Target: a GDSL esterase/lipase from Triticinae.

Target sequence: MTVKKNVHIIDLYTAFTSIVDHAPGKGSDLSKQFKRKLSPCCESLDSNGYCGQQGESSLELLYTVCDKSDKFFYWDDMHPTYAGWEAIMKQLEKPLKEFVDQD

Starting binder: GVEVVIEVEVEDDDNGEDIVHVIIEVREDGRISKKPLIFKNHSSSLSFFKKQSLVYYLLLFLLKNGLKKFKIVEHFKIIGNKKFLQEVIIYKLN

Backbone model:
Amino acid sequence: MTVKKNVHIIDLYTAFTSIVDHAPGKGSDLSKQFKRKLSPCCESLDSNGYCGQQGESSLELLYTVCDKSDKFFYWDDMHPTYAGWEAIMKQLEKPLKEFVDQD
Amino acid sequence: GVEVVIEVEVEDDDNGEDIVHVIIEVREDGRISKKPLIFKNHSSSLSFFKKQSLVYYLLLFLLKNGLKKFKIVEHFKIIGNKKFLQEVIIYKLN
């Protein structure tokens, strides 16, 4: 990693783990806000399916969506929710502000 | 892998609004594509990006803090048919 004043590498791993590597009800205030840290709000019912997949009829349920997405860190098996991204950004903003302010 | 570069330059206009110039460069399988975009203000540029993406929140933060010329580089690794975000780098430009 090159340490240059005009280059900043985002530490996503630390930001994610600081939120999700805690038991329910444990961790920082940012981590505690999520009642579900690893289980996604939107889940495919088929191991080969995906969140939002349309079935062949209206009676075919292929995925479920949670009631309160702001209590879930993950939207699906890969992406944070809006609240998840906001928490990640709060973890990142001090180093980012320092980077922006460097000459 | 796949590399996505979002290059941003902000131009002040006489009406007190910042014109935002964006070039999105995608490098995939040895191919490079560039898409130049011009937005009348910060809000228009932000609405172009998905609110469930890191790029949206980084752009919001950087514009809010007054950066005029910068780029955001995303490196993705392809495993099967899925893209995994590996690394994000921000450059301040002259």

All structures and binding effects described here are inferred by computation, not measured.

## Variant 1

What does S53P + L54F + K71R do to the starting binder?

Result: Predicted affinity falls. Pro53 settles against target Trp85 and Phe54 reaches target Leu92, but Trp85 loses its contact with binder Tyr57 and its hydrogen bond with the binder's Gln52 backbone. Arg71 makes no steady contact.

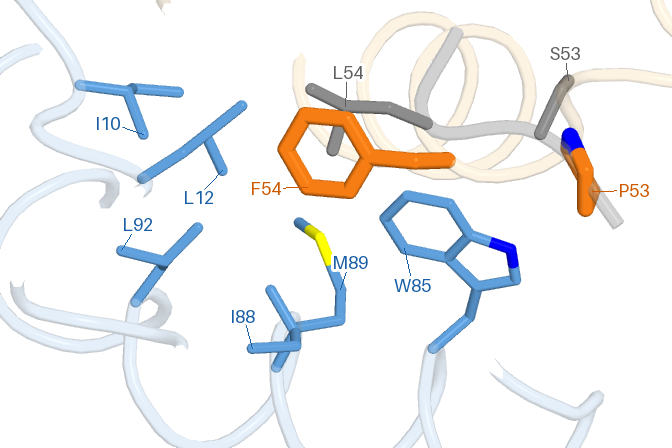
L54F and S53P near target Trp85 and Leu92, with old side chains gray, new ones orange and target residues blue. These views use one predicted model apiece and draw its polar contacts as dashes; the text goes by what most predictions agree on, which may be fewer bonds.

## Variant 2

How does K51P + I90V + K92E fare?

Result: The modelled interaction gets weaker. Binder positions 90 and 92 keep their backbone pairing, but both leave target Phe99. Glu92 also lacks lysine's hydrogen bonds to the backbone of target Phe99, Val100 and Gln102.

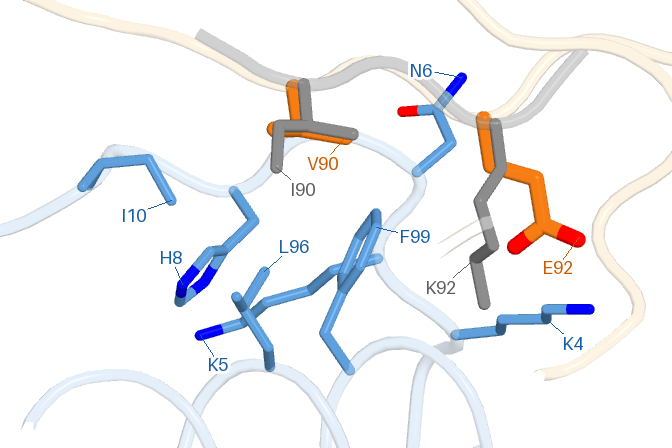
K92E and I90V near target Asn6, His8 and Phe99.

## Variant 3

What about L54M + Y57I + F61Y, all in the binder's second helix?

Result: A large predicted loss. Ile57 gives up target Trp85, and Tyr61 keeps target Leu96 but loses Glu93 and Lys97, suggesting a poorer fit along the helix.

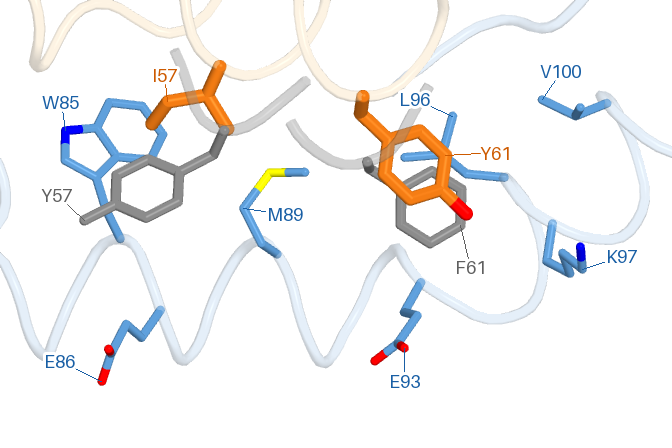
F61Y and Y57I near target Trp85, Met89 and Leu96.

## Variant 4

Where does S53P + L54F + Y57L rank?

Result: It ranks higher and becomes the running best. Pro53 meets target Tyr82 and Trp85, Phe54 adds target Ile10 and Leu92, and Leu57 spans target Trp85, Glu86 and Met89. Broader nonpolar packing may outweigh two lost hydrogen bonds. Leu57 keeps the Trp85 contact that Tyr57 lost in variant 1, although K71R also distinguishes those designs.

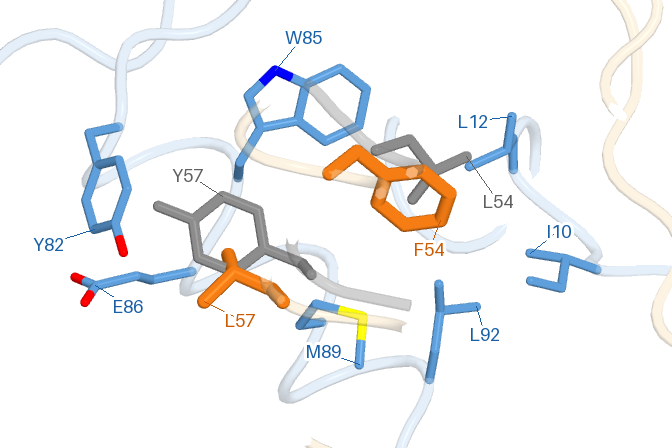
L54F and Y57L near target Trp85, Met89 and Leu92.

## Variant 5

With those three mutations carried forward, what does F61Y + L62A + I90L do?

Result: Predicted affinity drops sharply. The binder cannot be placed reliably, so the cause is uncertain. Phe61 had covered target Met89, Glu93, Leu96 and Lys97, and Ile90 had bridged target Ile10 and Phe99.

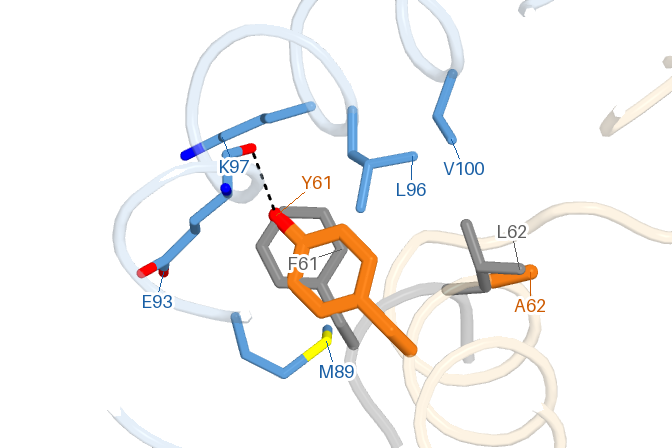
F61Y and L62A near target Leu96, Lys97 and Val100.

## Variant 6

What follows from L58I + E87F + K92D?

Result: A predicted loss. Ile58 loses target Leu96 and only grazes Ile10, while Phe87 adds little contact. Short, acidic Asp92 cannot donate lysine's side-chain hydrogen bonds to the target backbone.

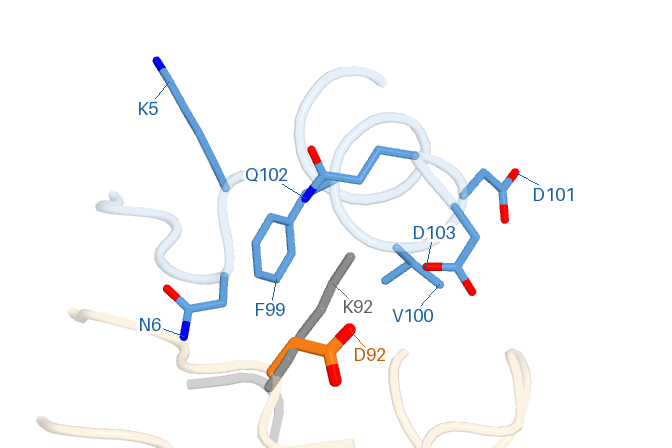
K92D near target Phe99, Val100 and Gln102.

## Variant 7

How does L58K + F84W + Y91F compare?

Result: It ranks far lower, with no dependable model of the complex. Leu58 had rested against target Ile10 and Leu96, where burying a charge could be costly.

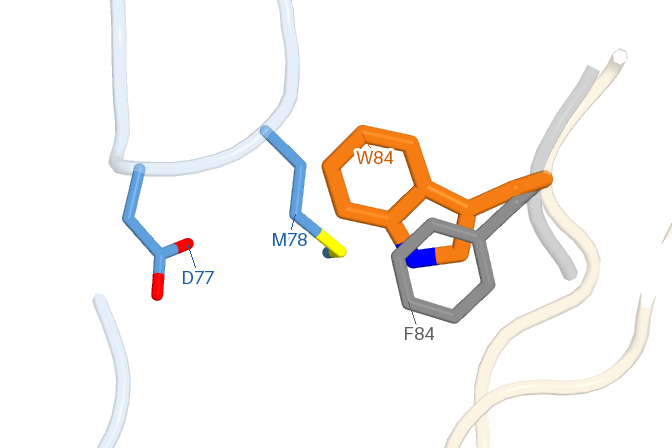
F84W near target Asp77 and Met78, with the variant overlaid on the earlier pose.

## Variant 8

What happens with L57V + L85K + V88S?

Result: The modelled interaction gets much weaker. The smaller Val57 keeps only target Met89. Lys85 and Ser88 still touch target Leu12 and Ile10 respectively, but polar groups probably suit these nonpolar partners poorly.

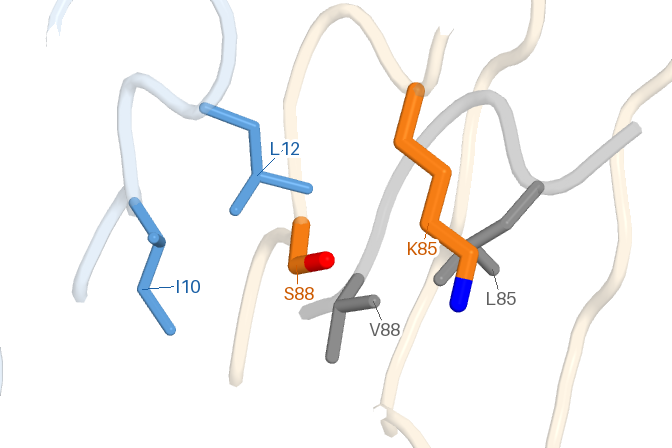
V88S and L85K near target Ile10 and Leu12.

## Variant 9

And F54Y + L57M + F61Y?

Result: This is predicted to be strongly deleterious, and the binder's placement is uncertain. Both phenylalanines had lain against largely nonpolar surfaces, which may not accommodate added hydroxyls.

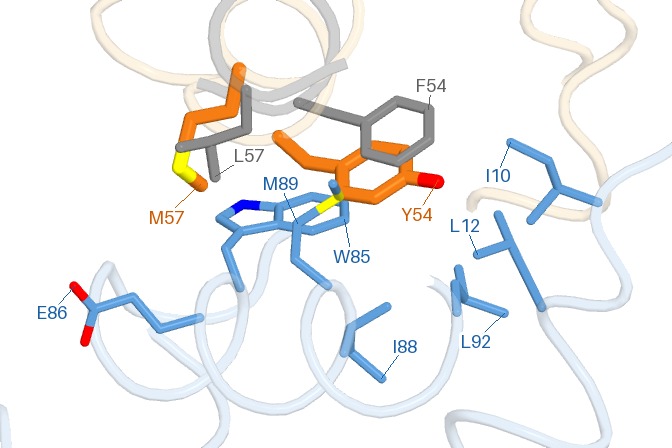
F54Y and L57M near target Leu12, Trp85 and Met89.

## Variant 10

What is the effect of L57F + F61Y + L85Y?

Result: Predicted affinity falls. Tyr85 gains target Phe16 and Trp85, but Phe57 merely brushes target Met89 and Tyr61 retains only target Leu96. The binder's helix seems to lose more than its strand gains.

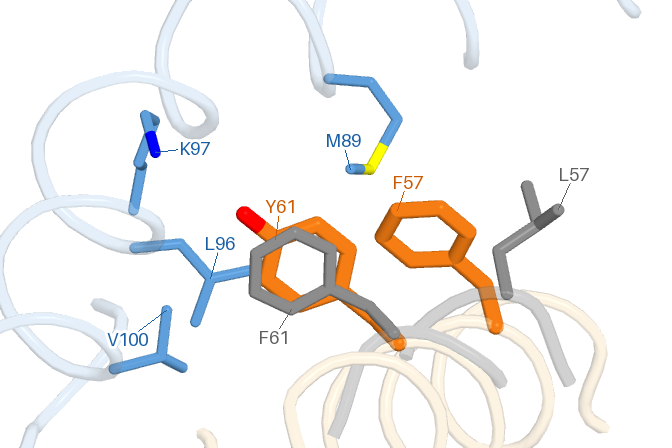
F61Y and L57F near target Met89 and Leu96, with the old binder overlaid on the new pose.

## Variant 11

How does L37K + F54I + K83P turn out?

Result: It ranks lower. Ile54 keeps target Trp85 but misses Ile10, Leu12 and Leu92, which the larger ring reached. This plausibly explains the loss, since binder positions 37 and 83 make no lasting contact before or after.

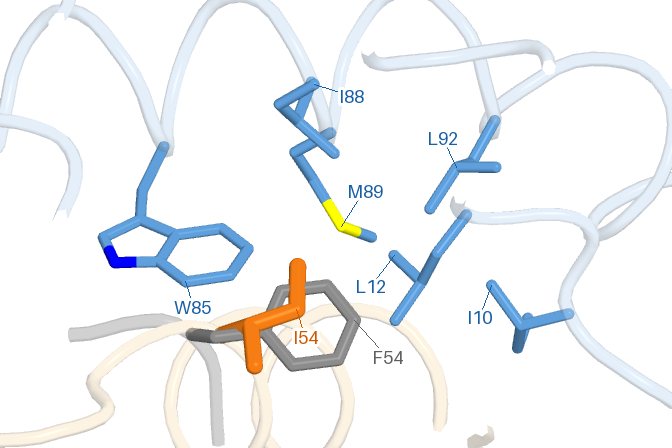
F54I near target Ile10, Leu12, Trp85 and Leu92.

## Variant 12

What comes of Y56F + L62K + Y91W?

Result: A large predicted loss, without a trustworthy arrangement of the complex to explain it. Tyr91 had leaned on target Val7, while Tyr56 and Leu62 had only skimmed the target.

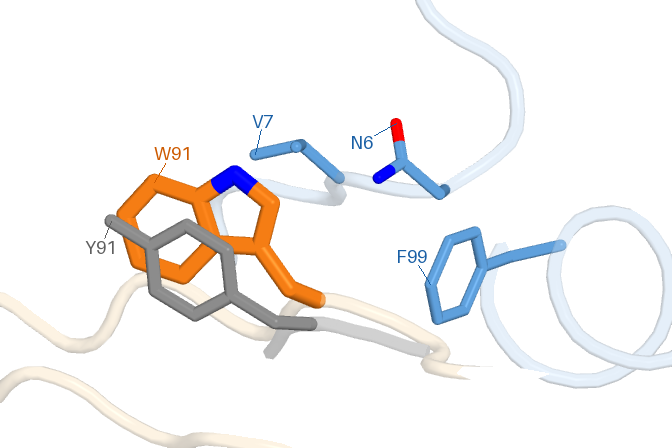
Y91W near target Val7, with the variant overlaid on the earlier pose.

## Variant 13

Where does P53E + L58F + L85T land?

Result: Predicted affinity falls steeply. Phe58 adds target Met89 and Leu92, but Glu53 leaves target Tyr82 and Trp85, and Thr85 hardly reaches target Leu12. The extra packing apparently cannot offset the two polar replacements.

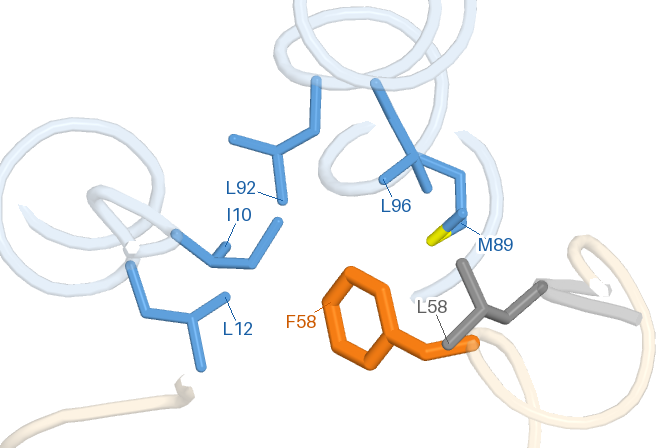
L58F near target Ile10, Met89, Leu92 and Leu96.

## Variant 14

What does P53S + F54I + L57F change?

Result: It is predicted to be roughly neutral, and variant 4 remains the running best. Ser53 and Ile54 shed contacts, but Phe57 adds target Tyr82, and the binder's Gln52 backbone regains its hydrogen bond with target Trp85. These shifts may cancel out.

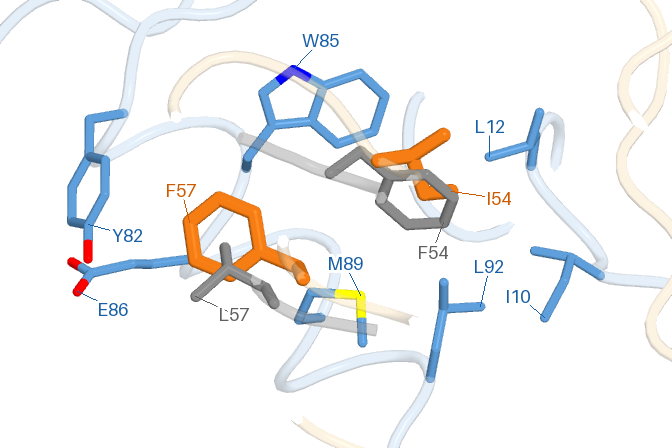
F54I and L57F near target Tyr82, Trp85 and Met89.

## Variant 15

How about L57T + I90M + K92R?

Result: It ranks far lower, and no reliable binding geometry emerges. The mutations alter both the binder's helix, beside target Trp85, and its strand, beside target Phe99, so none can be singled out.

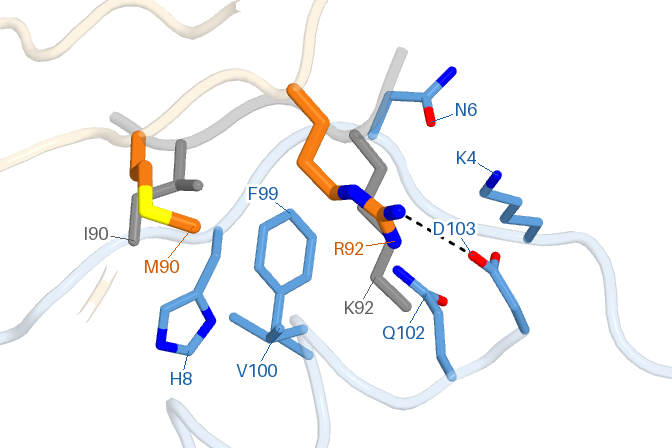
K92R and I90M near target Asn6, His8 and Phe99.

## Variant 16

What does P53S + F54I + L57P bring?

Result: The modelled interaction gets weaker. Only binder position 57 differs from variant 14, so proline serves less well than phenylalanine here. It touches just target Met89 and, lacking a backbone NH, may strain the helix.

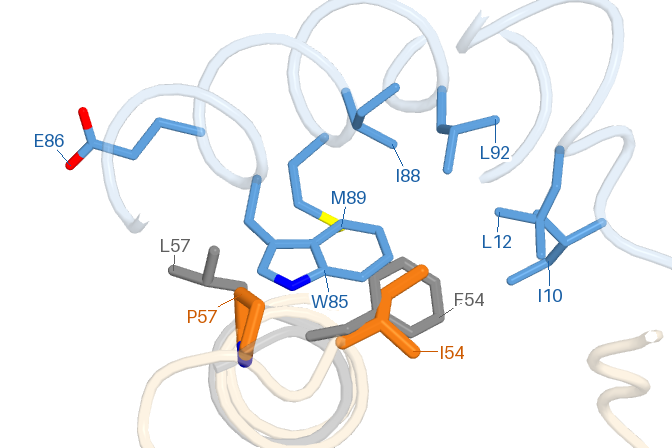
F54I and L57P near target Trp85 and Met89.

## Variant 17

How does L60K + K69R + I79K fare?

Result: Predicted affinity rises, making this the running best. None of these positions steadily touches the target before or after, so the contacts do not explain the gain.

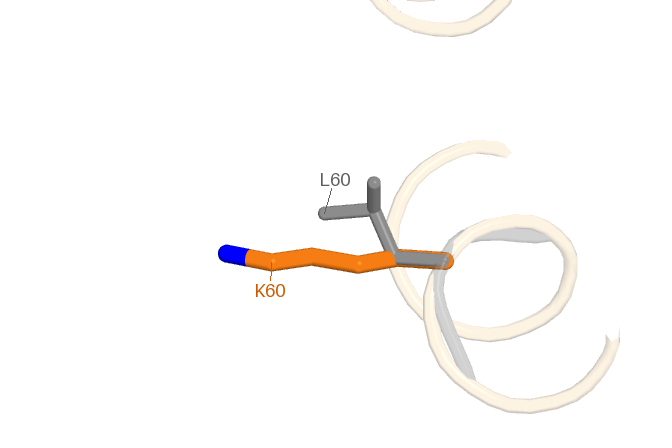
L60K, with no target residue near enough to draw.

## Variant 18

Building on variant 17, what does S33K + K34R + L59I do?

Result: It is predicted to be deleterious. The mutated positions make no stable contact, and binder Phe54 and Leu58 even gain target Met89, leaving the loss unexplained.

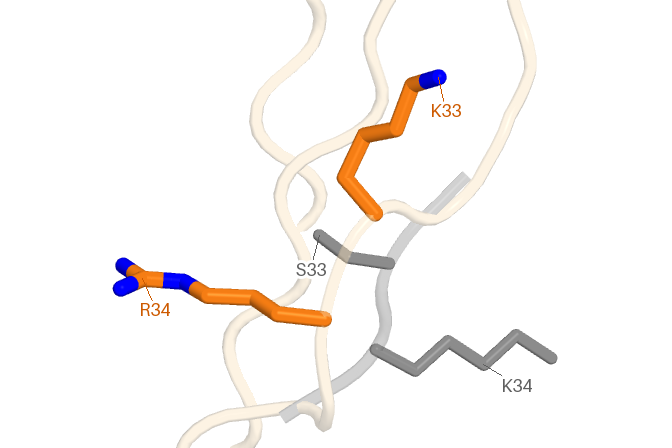
S33K and K34R, with the old binder overlaid on the new pose and no target residue nearby.

## Which design ranks highest overall?

Variant 17, which carries S53P + L54F + Y57L + L60K + K69R + I79K. Its predicted affinity exceeds the starting binder's, and its interface is modelled with confidence.

Final binder: GVEVVIEVEVEDDDNGEDIVHVIIEVREDGRISKKPLIFKNHSSSLSFFKKQPFVYLLLKFLLKNGLKRFKIVEHFKIKGNKKFLQEVIIYKLN

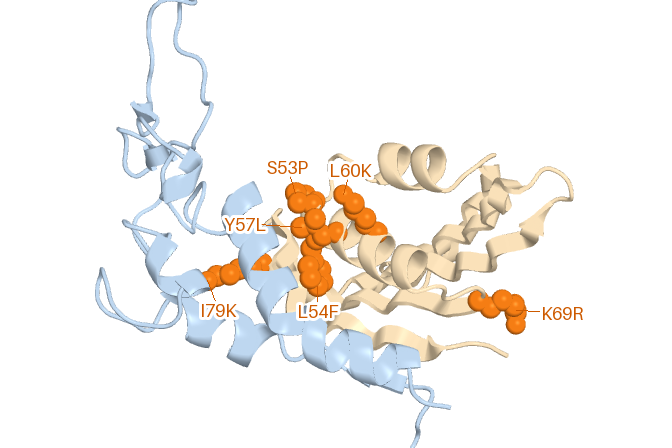
The final complex, with the target pale blue, the binder pale orange and mutated side chains as orange spheres.

## What does this target want from a binder?

The predictions favor a nonpolar helix face alongside a paired strand. On the binder's helix, Pro53 and Leu57 cover the area around target Trp85, Phe54 reaches target Ile10, Leu12 and Leu92, and Leu58 and Phe61 meet target Leu96. Phenylalanine can also serve at 57, in the company of Ser53 and Ile54.

On the binder's strand, Val88, Ile90 and Lys92 pair with the backbone of target Ile10, His8 and Asn6. Nonpolar side chains are favored at 85, 88 and 90, as is lysine at 92, which hydrogen-bonds to the target backbone near Phe99.

The predictions disfavor acids at binder position 92, tyrosine at 61, small side chains or proline at 57, and charges on the nonpolar face. Most of these mutations came in combinations, so their individual costs remain inferences.